# A nanobody interface with a putative pyridoxamine 5'-phosphate oxidase domain

Target sequence: MDETPTARLGAGKYLLITSYRRNGTGVDTPVWVVADGDALGVWTVADSWKVKRIRNRSDVRIAPCDVRGNPLGEAVEATAEICDAATTARYRRLIARKYGLVGRLTLLGSRLRRGTEGTVGIRLTPKAARSA

Starting nanobody sequence: EVKLVESGGGLVQPGGSLRLSCAASGRTFSNDLFGWYRQTPGKQRDLVAGINPGSGAVYGDSVKGRFTISRDNTKNTVYLQMNSLKPEDTAVYYCAAARLYGRDIYEFDYWGQGTQVTVSS

Predicted starting complex, target first:
Amino acid sequence: MDETPTARLGAGKYLLITSYRRNGTGVDTPVWVVADGDALGVWTVADSWKVKRIRNRSDVRIAPCDVRGNPLGEAVEATAEICDAATTARYRRLIARKYGLVGRLTLLGSRLRRGTEGTVGIRLTPKAARSA
Amino acid sequence: EVKLVESGGGLVQPGGSLRLSCAASGRTFSNDLFGWYRQTPGKQRDLVAGINPGSGAVYGDSVKGRFTISRDNTKNTVYLQMNSLKPEDTAVYYCAAARLYGRDIYEFDYWGQGTQVTVSS
């Protein structure tokens, strides 16, 4: 039974996102990941370089990784969308469920430090497998 | 070498109290998350309580209102005050520490050896 890219990439604890600078240089960032139907959800600091890069250029590469960002599987191309407040709130709930104590403590600390507007969701939609 | 050492466990009657301590050593832990978990034989570890660097705390549903987690970063020590103890609180209690990776990711990398708490009449 073949596994979809979304199922494979959402099954692990960490996702490596490669976002791109204006000059085309890729920058790798390990993040937590949740399933979102046919897409993947990410929750992150709104005022971060990864978000700024994605706002400028929405195509990214994504791969499963360990906590240090070492790839554990095949990367795929994806489109990244910065989420509205409602979707971001939904991703926070999914993070709390998936990551248990660590997720709940991190969400609490982030809320106290940055407020709810200081974080944002990213929806990742994998592109077709054979695009050349 | 990083170490977490629990203490303060023991035998106590229902309705009693115990205070667990977790002494952390081998590096600075001021930016870490700490957690207390418990385990009975044949079951998975249950969340008891956790605390972040700013002293924000989270509790498992079965202990909320009865247990209090706190930390003293000058001593690298985390405490669990357990009040109104019940027989179902009987377990081995484990301290854990989670290091921050990057800006967004924590992972529990360090676990203590555990301390036994027995609540029995």

The target was a protein containing a putative pyridoxamine 5'-phosphate oxidase domain. Its site combined a hydrophobic helix face (Leu101, Val102, Leu105), a patch around Tyr14, Trp32 and Val67, and a polar spot at Thr44 and Lys50. The binder's CDR3 loop reached all three, while CDR1, CDR2 and the framework lay against the helix.

Numbering is sequential along each chain, not by an antibody scheme. All structures and outcomes were computed predictions, with nothing measured experimentally. Each variant was made from the best design so far, called the reference, and compared with it.

## CDR3 and its CDR2 neighbours

The first variant changed binder isoleucine 51 to proline and arginine 103 to tryptophan, and scored far below the starting design. Ile51 had only grazed target Leu105, and Arg103 had sat near the like-charged target Arg114. Proline can disrupt a strand, but no reliable pose emerged to show what happened.

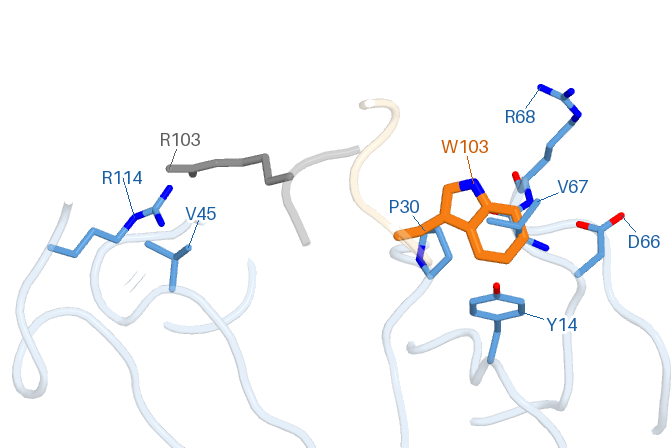
Arginine 103 to tryptophan, overlaid on the reference pose near target Val67, Arg68 and Arg114, with the old side chain gray, the new one orange and target residues blue. Only one of the repeated predictions is pictured each time, with dashes for its possible hydrogen bonds; a bond that most other predictions lack is treated as absent in the text.

Changing glycine 56 to valine, tyrosine 101 to leucine and arginine 103 to asparagine also scored far below the reference. Binder Tyr101 had rested against target Val67 and Arg68, and Gly56 had skimmed the helix. The variant's placement was too uncertain to reveal new contacts.

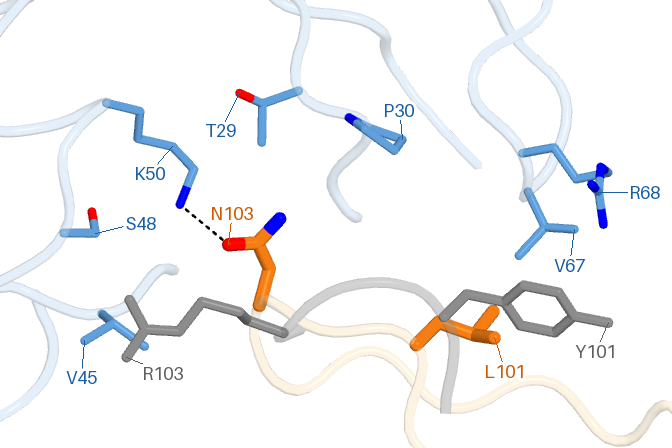
Arginine 103 to asparagine and tyrosine 101 to leucine, with target Pro30, Val67 and Arg68.

With isoleucine 105 to phenylalanine and tyrosine 106 to leucine, the design scored far above the reference and replaced it. Binder Phe105 met the same target residues as isoleucine (Tyr14, Pro30, Val31, Trp32 and Val67), but its ring may have filled this partly aromatic patch better. Binder Leu106 kept target Val102 and traded Thr106 for Leu105, while binder Asp104 gained a hydrogen bond to the target's Val45 backbone. Neither change could be credited alone.

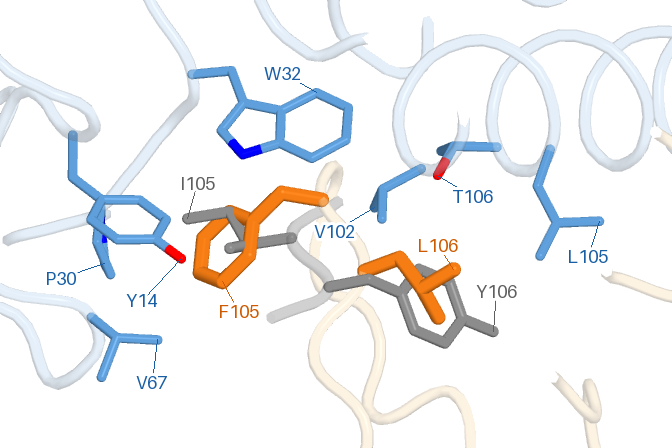
Isoleucine 105 to phenylalanine and tyrosine 106 to leucine, with target Tyr14, Trp32, Val102 and Leu105.

Next came asparagine 52 to tyrosine, tyrosine 59 to leucine and phenylalanine 105 to arginine, which together scored far below the reference. Binder Tyr52 reached more of the helix, and Leu59 stayed peripheral. Arg105 hydrogen-bonded to the target's Val67 backbone but lost the packing against Tyr14 and Val31, suggesting that a charge suited this patch poorly.

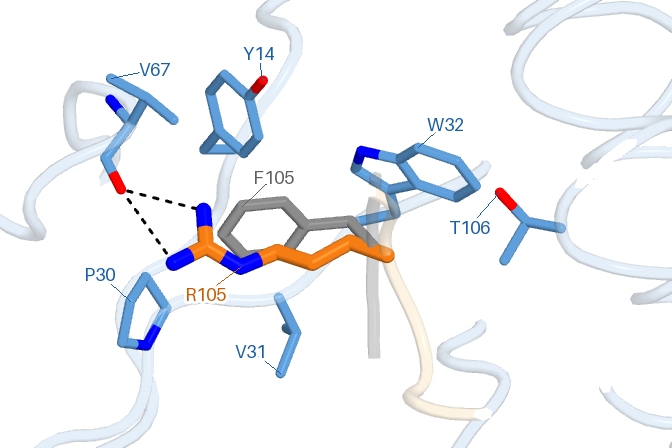
Phenylalanine 105 to arginine, with target Tyr14, Pro30, Trp32 and Val67.

A variant combining tyrosine 101 to arginine, leucine 106 to valine and glutamate 107 to phenylalanine scored above the reference, and all three changes were kept. Binder position 101 had no stable contact before or after. Val106 lay against target Val102 and Thr106 and made a backbone hydrogen bond to the latter, perhaps because a shorter side chain let the loop approach. Phe107 retained target Val67 but gave up a salt bridge to Lys13 and a hydrogen bond to Tyr14. Binder Asp109 gained a salt bridge to target Arg68.

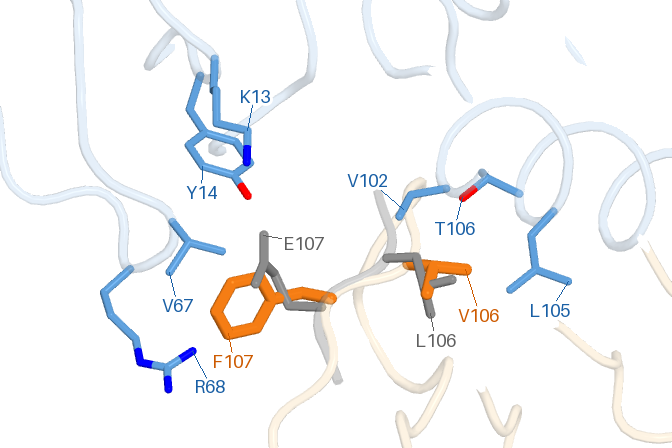
Leucine 106 to valine and glutamate 107 to phenylalanine, with target Lys13, Val67, Val102 and Thr106.

## CDR1 beside the helix

Leucine 33 to tyrosine, paired with glycine 102 to lysine, scored above the reference, and both were carried forward. Binder Tyr33 kept target Leu105 and extended to Gly109, while position 102 remained without a lasting partner. Wider coverage of the helix may have helped, although binder Asn52 lost its hydrogen bond to the target's Leu105 backbone.

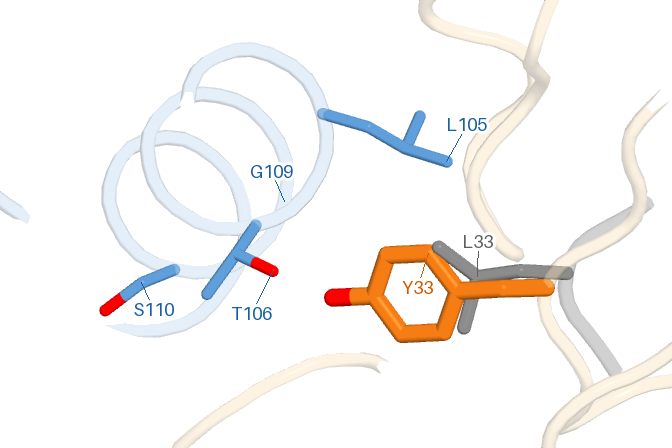
Leucine 33 to tyrosine, with target Leu105 and Gly109.

Changing tyrosine 33 to valine, isoleucine 51 to valine and aspartate 109 to lysine scored about level with the reference, which stayed in place. Binder Val33 lost target Gly109, Lys109 lost the bridge to target Arg68, and Val51 remained marginal. The restored hydrogen bond from binder Asn52 and new packing of Phe108 against target Leu105 may have compensated.

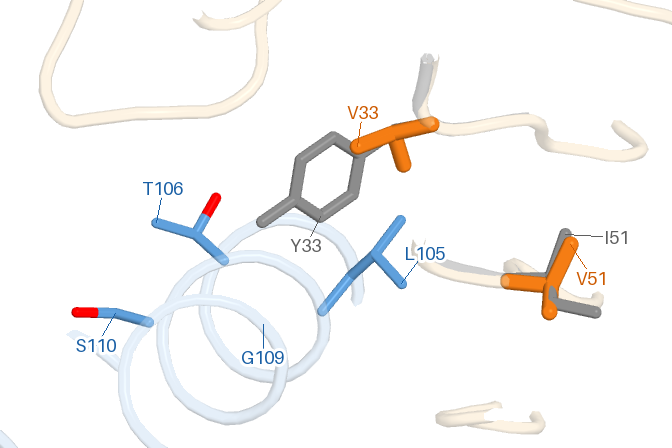
Tyrosine 33 to valine and isoleucine 51 to valine, with target Leu105 and Gly109.

## The CDR3 tip and the base of CDR2

The variant with aspartate 104 to serine and phenylalanine 105 to arginine scored far below the reference. Binder Asp104 had made a hydrogen bond to target Thr44 and a salt bridge to Lys50, while Phe105 had covered the Trp32 patch. No dependable pose was found, plausibly because the negative charge and the ring went together.

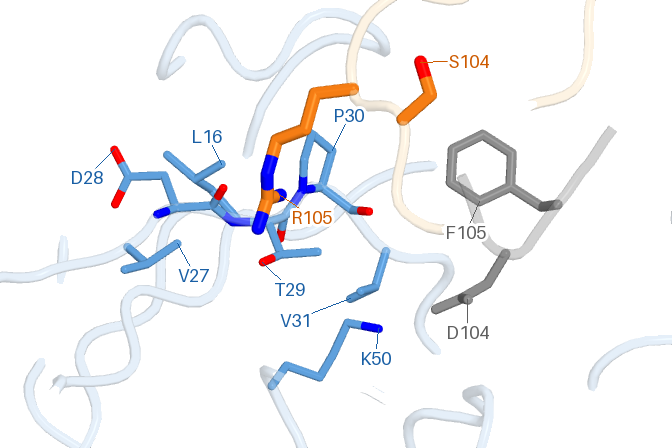
Aspartate 104 to serine and phenylalanine 105 to arginine, overlaid on the reference pose near target Pro30, Val31 and Lys50.

Phenylalanine 105 to leucine, phenylalanine 107 to isoleucine and aspartate 109 to glutamine likewise scored far below. Both binder rings had touched target Val67, and Asp109 had paired with target Arg68. The complex could not be modelled confidently. Since that bridge had been lost earlier at no net cost, the missing rings seemed the likelier cause.

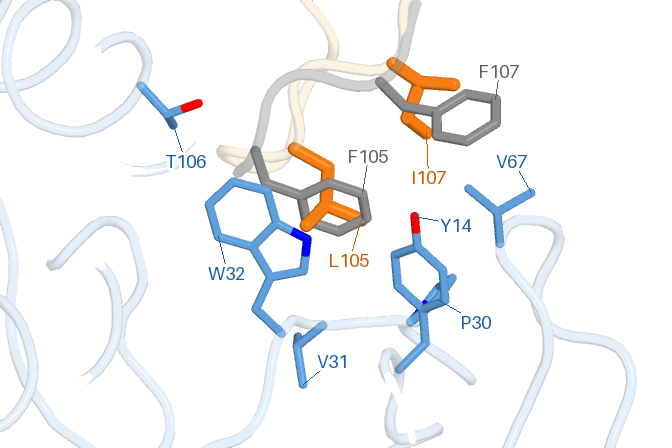
Phenylalanine 105 to leucine and phenylalanine 107 to isoleucine, with target Tyr14, Trp32 and Val67.

Combining glycine 50 to glutamate, aspartate 104 to glycine and phenylalanine 107 to methionine gave a design that scored far below the reference. It added a charge where binder Gly50 had brushed target Leu105, removed the partner of target Lys50 and replaced the ring on target Val67. With the pose unresolved, any of these could have mattered.

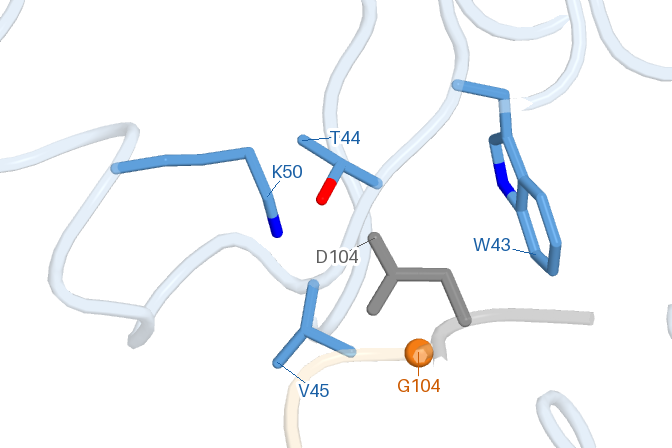
Aspartate 104 to glycine, overlaid on the reference pose near target Thr44 and Lys50.

Glycine 50 to valine with phenylalanine 107 to tryptophan scored far below the reference too. Both changes added bulk, near target Leu105 and Val67 respectively. Crowding was possible, but there was no trustworthy pose to confirm it.

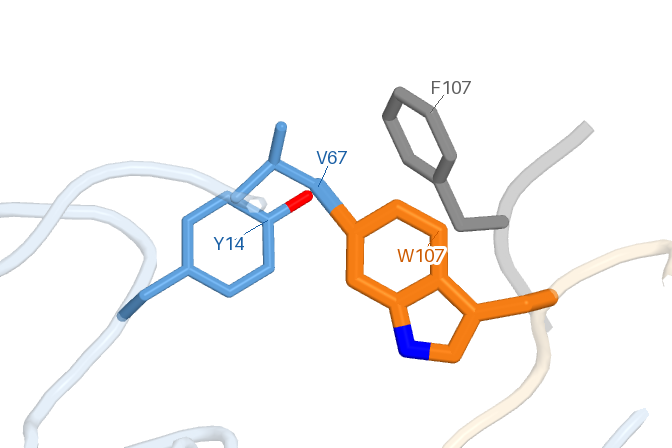
Phenylalanine 107 to tryptophan, with target Tyr14 and Val67.

## Across the helix face and the aromatic patch

Tyrosine 33 to phenylalanine and valine 58 to leucine together scored below the reference. Binder Phe33 kept target Leu105 and Gly109, and Leu58 added target Leu108 to Leu101, Arg104 and Leu105. Binder Asn52 lost target Gly109, but the contacts did not clearly explain the decline.

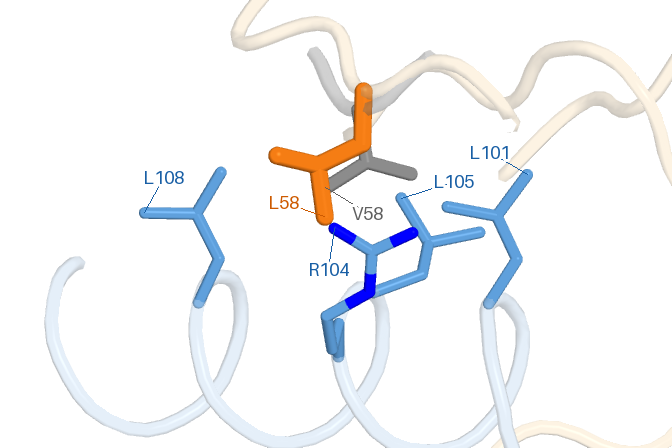
Valine 58 to leucine, with target Leu101, Arg104, Leu105 and Leu108.

With arginine 103 to phenylalanine and phenylalanine 105 to leucine, the variant scored far below the reference. Binder Phe103 replaced a like-charge approach to target Arg68 with packing against Thr29 and Pro30. However, the leucine held only target Trp32, and binder Val106 lost its backbone hydrogen bond, suggesting a less well seated loop.

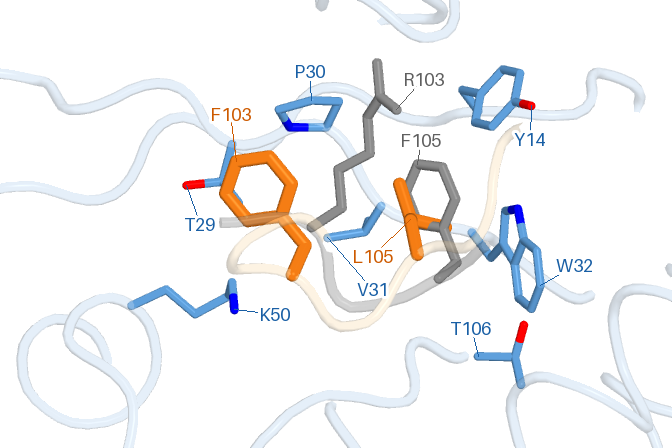
Phenylalanine 105 to leucine and arginine 103 to phenylalanine, with target Tyr14, Thr29, Pro30 and Trp32.

A variant carrying asparagine 31 to aspartate, isoleucine 51 to tyrosine and valine 106 to isoleucine scored far below the reference. Binder positions 31 and 51 still made little or no contact. Ile106 exchanged target Val102 for Leu105 while keeping its hold on Thr106, and binder Asp109 lost its salt bridge. These modest shifts left so large a drop unexplained.

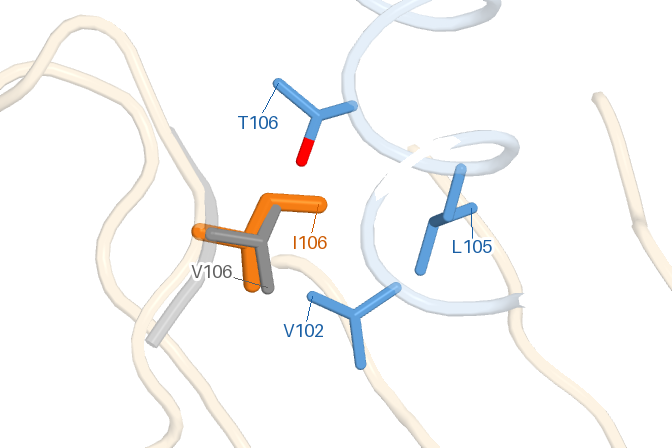
Valine 106 to isoleucine, with target Val102, Leu105 and Thr106.

Changing proline 53 to aspartate, aspartate 104 to methionine and phenylalanine 105 to leucine scored far below the reference. Binder Pro53 had had no regular partner, and the new pose was uncertain. Losing both the salt bridge to target Lys50 and the ring against target Trp32 was a plausible cause.

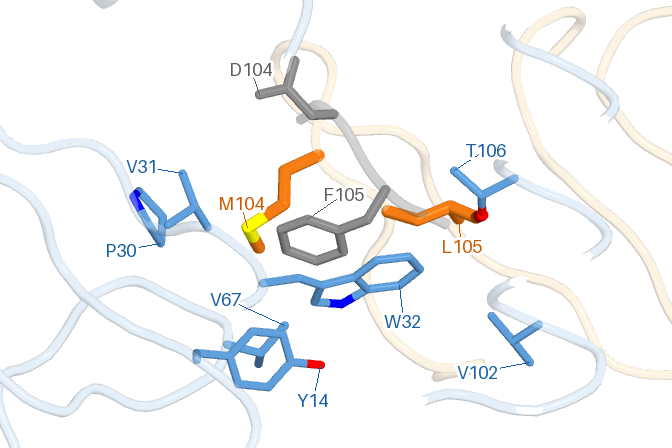
Phenylalanine 105 to leucine and aspartate 104 to methionine, with target Tyr14, Val31, Trp32 and Val67.

## The whole interface

The best design was the sixth variant, which scored far above the start and had a confidently predicted interface. Its accumulated changes were Tyr33, Arg101, Lys102, Phe105, Val106 and Phe107.

Final nanobody sequence: EVKLVESGGGLVQPGGSLRLSCAASGRTFSNDYFGWYRQTPGKQRDLVAGINPGSGAVYGDSVKGRFTISRDNTKNTVYLQMNSLKPEDTAVYYCAAARLRKRDFVFFDYWGQGTQVTVSS

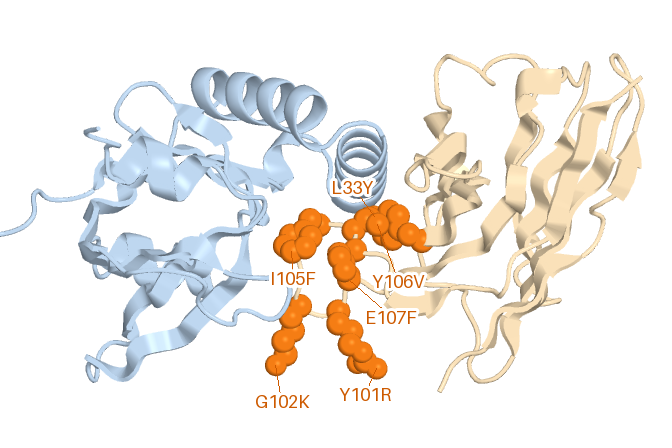
The final complex, with the target pale blue, the binder pale orange and side chains that differ from the start as orange spheres.

The predictions favored a CDR3 with an acid at 104 for target Thr44 and Lys50, an aromatic ring at 105 for the Tyr14 and Trp32 patch, a small hydrophobic residue at 106 for Val102 and Thr106, and phenylalanine at 107 for Val67. Binder Tyr33, Leu47, Asn52 and Val58 covered the target helix, although Tyr33 and the salt bridge from binder Asp109 appeared replaceable.

Because changes always came in groups, these preferences remained inferences. On the binder, the predictions argued against removing Asp104, putting leucine or arginine at 105, enlarging Gly50, or placing proline or tyrosine at 51. Every variant replacing Arg103 also fared poorly, despite its like-charged target neighbours. Above all, they favored an acid and a ring side by side in CDR3, supported by compact hydrophobic packing on the helix.